Designing a nanobody against NusG

The target was the bacterial transcription termination/antitermination protein NusG.

Target sequence: MITDQEKNWYVVRCFSGHEKKVREYLLEQIEEQGLNDRITDILIPTETVIEIRAGKKRTKEKNFFPGYILLEGVYDENVNNLVSNAPSVIGFLKADKNKKVPAPLKQDEVDRILGKVTHNKEVVASGGLVEIPFKKGDLVRVVDGPFKGFDGNIEEVYPEKLKLIVLVSIFGRKTPVEVDVNQVEPES

Starting nanobody, numbered sequentially along the chain: QVQLQESGGGLVQAGGSLRLSCAASGRSIGYYNVGWFRQAPGTEREFVAAIERVGGITYYADSVKGRFTISIDKAKNTVYLQMNSLKPEDTAVYYCAAAGNNLSEGTADYWGQGTQVTVSS

A model of the two together, with the target as the first chain:
Amino acid sequence: MITDQEKNWYVVRCFSGHEKKVREYLLEQIEEQGLNDRITDILIPTETVIEIRAGKKRTKEKNFFPGYILLEGVYDENVNNLVSNAPSVIGFLKADKNKKVPAPLKQDEVDRILGKVTHNKEVVASGGLVEIPFKKGDLVRVVDGPFKGFDGNIEEVYPEKLKLIVLVSIFGRKTPVEVDVNQVEPES
Amino acid sequence: QVQLQESGGGLVQAGGSLRLSCAASGRSIGYYNVGWFRQAPGTEREFVAAIERVGGITYYADSVKGRFTISIDKAKNTVYLQMNSLKPEDTAVYYCAAAGNNLSEGTADYWGQGTQVTVSS
């Protein structure tokens, strides 16, 4: 009995910063060579973050595994040749010693990596996990809300809530106030 | 490169239903997370629904949960949005989008040209 296709996730090494170019090249070659049934996904391990700076939201992708891409498929010589001959590709990760076949990712490794990738969409939609361009100690000016016009230093950063605690001077007293990250901009 | 073409928009009475289609060409849609966004005049384009390629997990904006269903037919290389119990607030241009990573307004790699949905009161 021929079993169903044994698809696994594999790690492919490539030059750092070339991951998108490699993915595009491989997808084009998969289509041209009719290998869609063999290679079913190519994933760049990035997370999506919202950068809020001076009240502007900017969506940004942050690669958390530079120089690597993940390939879902059934490994064989045709897949190996296509991948290994791609520009900027070093090859499949590893194989121990003298093994010709790369070791697939274990399921818990797959789940961890894919969990970070899939969680990004939910976080972005909720406005939760964002890359805040502010840190404790930064001097900021409040540009909106009831404390508009005051300057102060950031005391706390709450990335999940998109909130900052800023120590503003009110009548000569340093007063901690809670503001949204979109209500401040750097110094001035 | 992938090209996305929406269809199925039109005029419908409140309480009615429409099914939008997004046909992809150039590559298999199975390599992308795909979804729908919409934009009413004078507003920012907003997320409606998405389906992830890994696990087939679906997400919906709160405003459409329970009324809209996203689905994919990989054999036809097409993504669908079934819209039930339509309200005048659903009036917008609906866009299909695809991304190699997470799908959001700022991270989408490909966009369709849009299809108009108008819900009369």

All structures were computed rather than measured, as was every judgment of whether a substitution strengthened, weakened or preserved binding.

1. Y32L, in CDR1 of the starting design, seemed to diminish predicted affinity sharply. The binder's Y32 had only grazed R23, E24 and L27 on a target helix, yet with leucine there the complex could not be modelled with confidence. Such light contacts did not explain so large a loss. The aromatic ring may have supported the binder's own loops in a way that a smaller, branched side chain could not. The starting design remained the parent, the best design so far and the basis for the next.

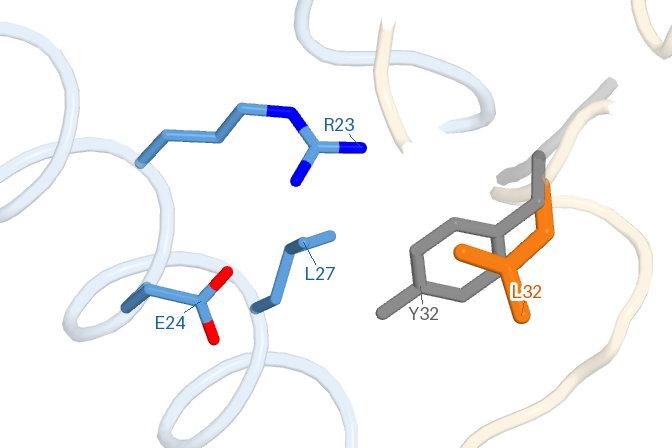
Y32L beside target R23, E24 and L27, with the old side chain in gray, the new one in orange and the target's residues in blue. Throughout, dashed lines are the polar contacts of just the one model drawn; the discussion ignores those that don't recur across predictions.

2. The predicted effect of E52D, in CDR2, on affinity was strongly beneficial. The binder's E52 had made only glancing contact with T118 and K121 on another target helix, whereas D52 packed against K121 and formed a salt bridge with it. Nearby, binder R53 gained a hydrogen bond to the backbone of target I42, and binder I57 settled against target T118. Both acids carry the same charge, so the gain probably came from geometry: aspartate is one methylene shorter and apparently held its carboxylate where the lysine could meet it. This design became the parent.

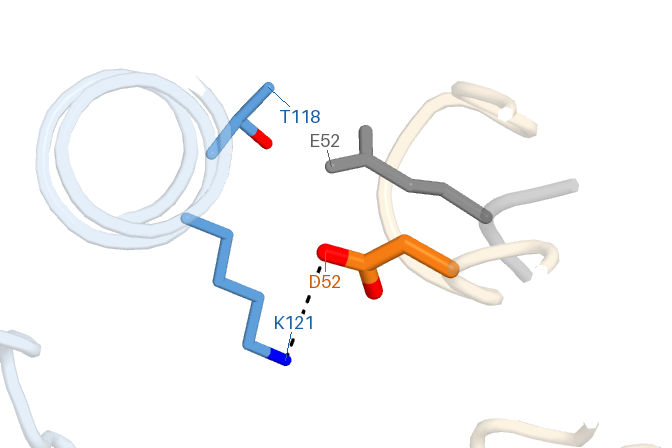
E52D with target T118 and K121.

3. Predicted affinity for the G100Q variant, altered in CDR3, fell steeply. The glycine had merely brushed target R23. Glutamine packed against target K20, R23 and E24, and hydrogen-bonded to R23, E24 and the backbone of K20, while binder Y32 gained a hydrogen bond to E24. However, binder Y31 lost its packing on target T40, and binder R53 lost its packing on target D41. One reading is that the long side chain shifted the binder away from the strand carrying those residues. New contacts at a substituted position do not guarantee a better interface overall. The parent was kept.

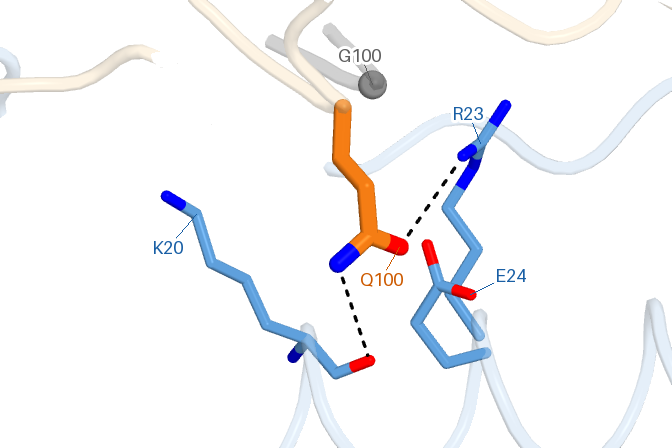
G100Q with target K20, R23 and E24.

4. The double mutant V54N, G100W was predicted to bind the target far more weakly. In the parent, CDR2 residue V54 lay at the edge of contact with target L43, L114 and T118, and G100 lay near target R23. The variant had no reliable modelled pose. Asparagine put a polar group beside a largely hydrophobic patch, and tryptophan added great bulk where glutamine had already fared poorly. Either could have been responsible, and the parent stayed the same.

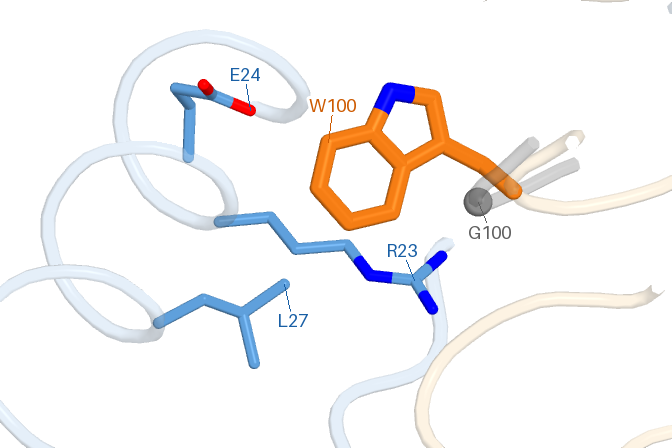
G100W with target R23, E24 and L27.

5. Y31F, in CDR1, seemed to leave predicted affinity about intact. The binder's Y31 had packed against target L27, T40 and D41, with hydrogen bonds to N36 and the backbone of I39, both in a target loop. Phenylalanine, lacking the hydroxyl, gave up those bonds. It kept the packing and the hydrogen bond from its own backbone to target R23, and added packing on target I30 and I39. This suggested that the ring mattered more than the hydroxyl, or that the extra nonpolar contact made up for the lost bonds. With no clear gain, the parent retained Y31.

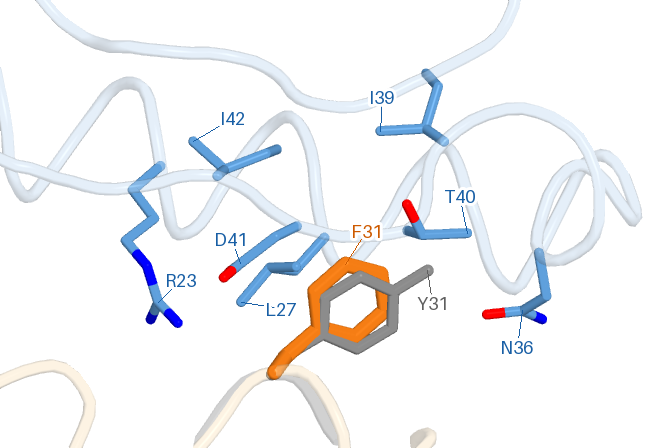
Y31F among target R23, L27, N36, I39, T40 and D41.

6. The expected effect on affinity of R27H with Y31R, both in CDR1, was strongly detrimental. The binder's R27 had formed a salt bridge with target E24 and packed against L27, while Y31 had lain between that helix and the target's T40 and D41. No credible pose emerged for the variant. Histidine is shorter than arginine and mostly uncharged at neutral pH, so it would be a poor partner for E24, and arginine at 31 brought a charge to a site that had accepted a nonpolar ring. Their separate costs were unknown, and neither was carried forward.

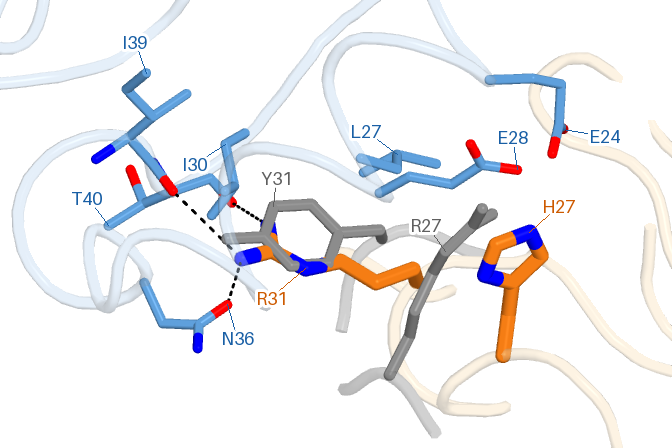
R27H and Y31R with target E24, L27, E28, I30, N36, I39 and T40.

7. Predicted affinity for the G26K, Y31V variant dropped greatly. The binder's G26, in CDR1, had scarcely reached target E31, and although a lysine there might in principle pair with that acid, the variant could not be placed on the target with any certainty. Valine is hydrophobic but short, and probably could not span the space from target L27 to T40 and D41 as tyrosine had. Losing the flexibility of glycine could also have contributed. The parent was unchanged.

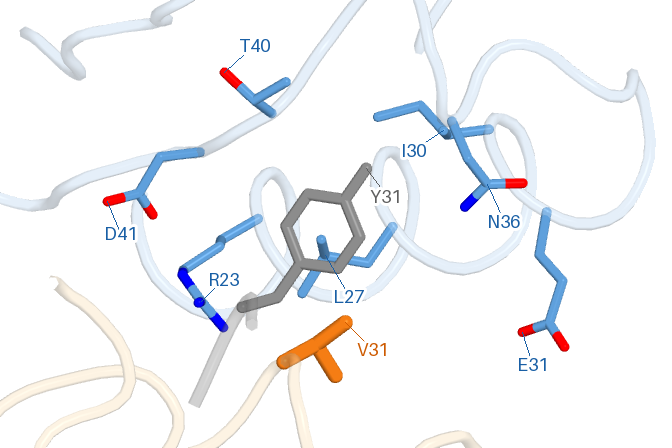
Y31V with target R23, L27, I30, E31, N36, T40 and D41.

8. For the mutant carrying R53N and G100W, modelled target binding was greatly diminished. In the parent, CDR2 residue R53 packed against target D41, formed a salt bridge with it and hydrogen-bonded to the backbone of I42, despite lying near the like charges of target R23 and K121. The variant yielded no dependable pose. Asparagine lacks both the charge and the reach of arginine, but G100W, next to target R23, had also been part of the loss in design 4, so the blame could not be fixed on position 53. Both substitutions were dropped.

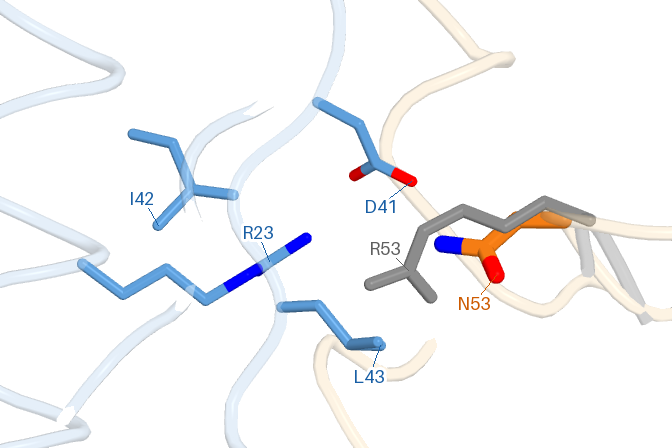
R53N laid onto the earlier design's pose, with target R23, D41, I42 and L43.

9. N101L, in CDR3, seemed to lower predicted affinity severely. The parent's N101 made only faint contact with target I44, T46, E61 and K121, and the leucine variant had no trustworthy pose. Leucine is close to asparagine in size, but its side chain cannot form hydrogen bonds. In the starting design N101 had hydrogen-bonded to target T46, which suggested that this spot suited a polar group, although the parent's faint contacts did not account for the size of the loss. N101 was retained.

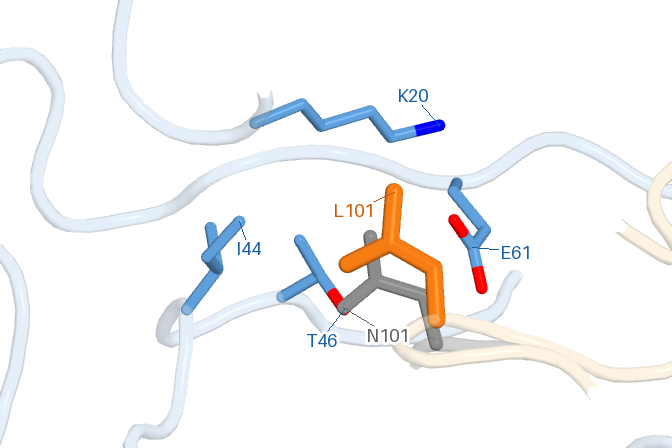
N101L laid onto the earlier design's pose, with target K20, I44, T46 and E61.

10. The computed effect of R53K on affinity was detrimental. Lysine preserved the packing and salt bridge with target D41, and no longer sat close to target R23 and K121. It lost the hydrogen bond to the backbone of target I42, however, and binder I57 came away from target T118. A new hydrogen bond from binder N102 to target T48 did not compensate. Positive charge alone thus appeared insufficient, perhaps because arginine's broad guanidinium group can engage an acid and a backbone carbonyl together. The parent kept R53.

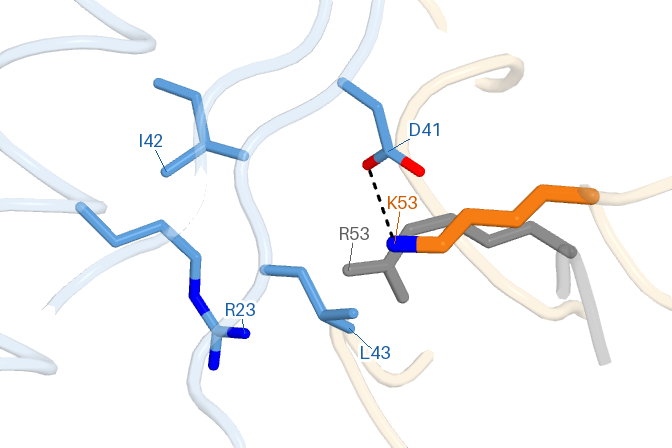
R53K with target R23, D41, I42 and L43.

11. Predicted affinity for the Y31K, R53N, V54S variant went down by a wide margin. Together these substitutions removed the ring that packed on target L27, T40 and D41, the charge that paired with D41, and the nonpolar side chain near target L43 and L114. No convincing complex was modelled. Stripping neighboring supports from the same region plausibly left too little to hold the binder in place, but the share of each could not be determined. The parent stood.

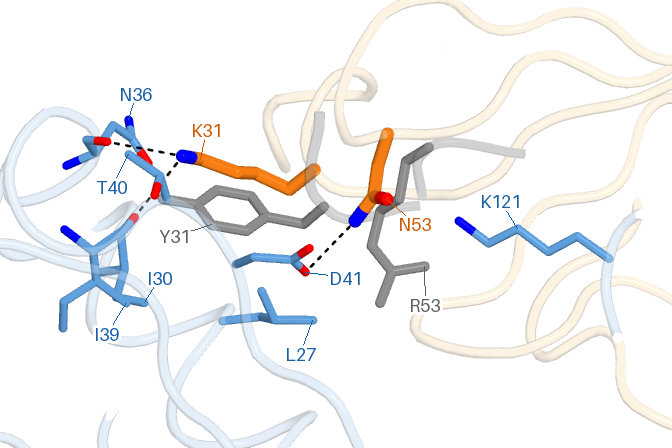
Y31K and R53N with target L27, I30, N36, I39, T40, D41 and K121.

12. Mutant Y31G was expected to bind the target much more weakly. Glycine removed the whole side chain that had packed against target L27, T40 and D41 and bonded to N36 and I39, and the binder no longer had a well-defined pose. Unlike designs 6, 7 and 11, this one isolated position 31. Set beside the tolerated phenylalanine, it supported the inference that an aromatic ring here anchored the interface, though glycine may also have loosened CDR1. The parent again kept Y31.

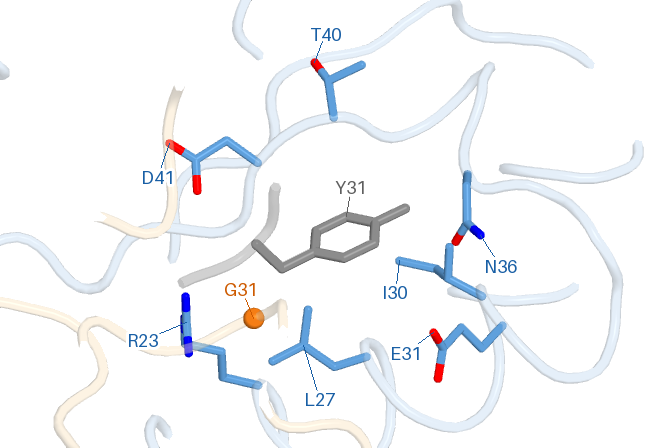
Y31G with target R23, L27, I30, E31, N36, T40 and D41.

13. N33D, G100P and N102Y together seemed to enhance predicted affinity. In CDR1, N33 had only skimmed target K121, whereas D33 formed a salt bridge with it, adding to the negative charge that D52 already offered this lysine. In CDR3, P100 packed against target R23; being compact, proline may have fitted where longer side chains did not. N102 had packed against target E61 and bonded to it through its own backbone. Y102 kept both contacts and extended the packing to target T48, T59, K121 and V124, its broad ring linking the strands to the helix. Binder V54 also gained packing on target L43, while binder R53 and Y110 lost their hydrogen bonds to target I42 and E24, respectively. No substitution could be credited alone, and all three passed into the new parent.

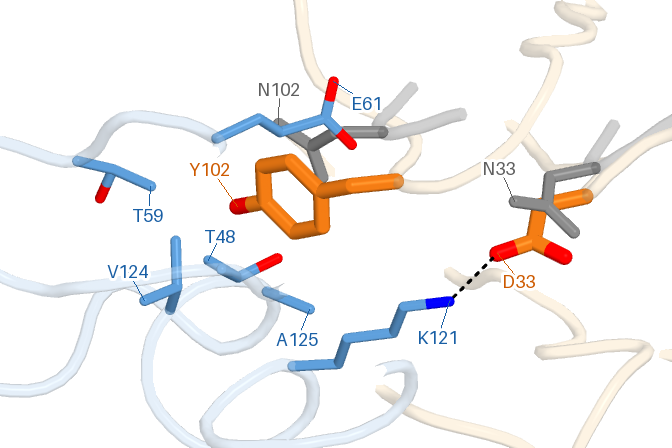
N33D and N102Y with target T48, T59, E61, K121, V124 and A125.

14. The predicted effect on affinity of Y31T with G55D was severely detrimental. The binder's Y31 still held its place against target L27, T40 and D41 in the parent, and G55, in CDR2, lay just within reach of target T118. The variant's pose was too uncertain to interpret. Threonine offers a hydroxyl but no ring, so the result agreed with the earlier designs at position 31. Aspartate at 55 might also have crowded the target helix or strained the binder's loop. Neither substitution was kept.

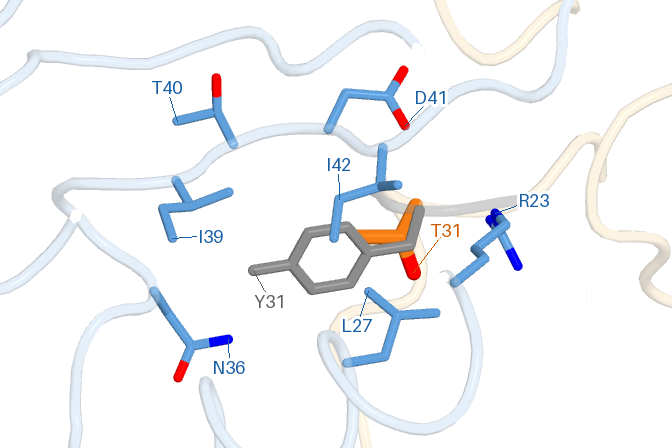
Y31T laid onto the earlier design's pose, with target R23, L27, N36, I39, T40 and D41.

15. Predicted affinity for the N101M variant went down. In this parent, N101 hydrogen-bonded to the backbone of target I44 and, through its own backbone, to target K121. Methionine lost both bonds and packed against target L43 instead, while binder Y102 lost its packing on target E61. The new hydrophobic contact apparently did not repay the polar ones. Together with N101L, tried on an earlier parent, this pointed to a preference for a hydrogen-bonding side chain. N101 stayed.

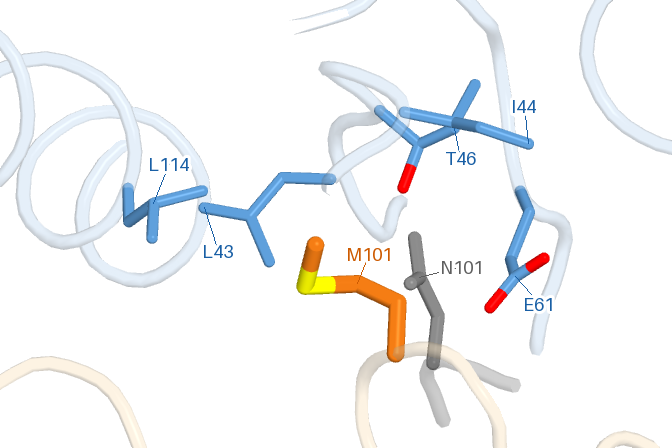
N101M with target L43, I44, T46, E61 and L114.

16. For the double mutant V34A, G106D, computed target binding was enhanced. Position 34, in CDR1, made no persistent target contact as either valine or alanine, so any effect there was presumably indirect. G106, in CDR3, had also lacked a steady contact, but D106 hydrogen-bonded to the backbone of T59 on a target strand. Binder S104 gained packing and a hydrogen bond with T59 too, while binder Y102 lost its packing on target E61. A carboxylate can accept a hydrogen bond from an exposed backbone amide, which may have steadied CDR3 against the strand, although G106D was never tested alone. Both substitutions were kept.

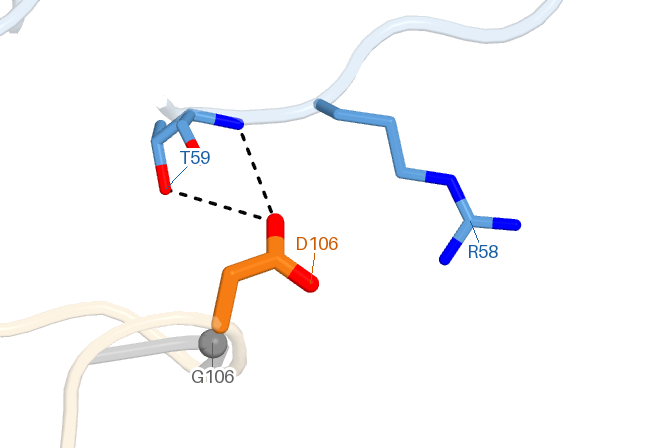
G106D with target R58 and T59.

Design 16 was the best overall. It carried N33D, V34A, E52D, G100P, N102Y and G106D, had a confidently modelled interface, and was predicted to bind far better than the starting nanobody.

Final sequence: QVQLQESGGGLVQAGGSLRLSCAASGRSIGYYDAGWFRQAPGTEREFVAAIDRVGGITYYADSVKGRFTISIDKAKNTVYLQMNSLKPEDTAVYYCAAAPNYLSEDTADYWGQGTQVTVSS

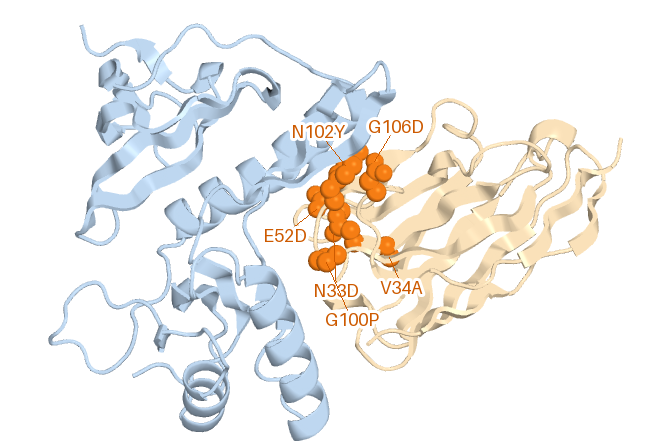
The final complex, with the target in pale blue, the binder in pale orange and the side chains that differ from the start as orange spheres.

Against this target, the predictions favored an aromatic ring at binder position 31, tyrosine or phenylalanine, packed against target L27, T40 and D41. They favored arginine over lysine at 53, opposite target D41, and negative charge around target K121, clearly as aspartate at 52 and possibly at 33 as well. In CDR3 they favored keeping asparagine at 101, near target I44 and T46. The improved combinations also supported tyrosine at 102, across target T48, K121 and V124, and a hydrogen-bond acceptor at 106, beside target T59. Binder R27 paired with target E24, and binder V54 packed on target L43, L114 and V117 in the final model, though neither was varied alone.

The predictions argued against losing the ring at 31, putting leucine at 32, or placing leucine or methionine at 101. At 100, they favored staying compact, with glycine or proline, and avoiding glutamine and probably tryptophan.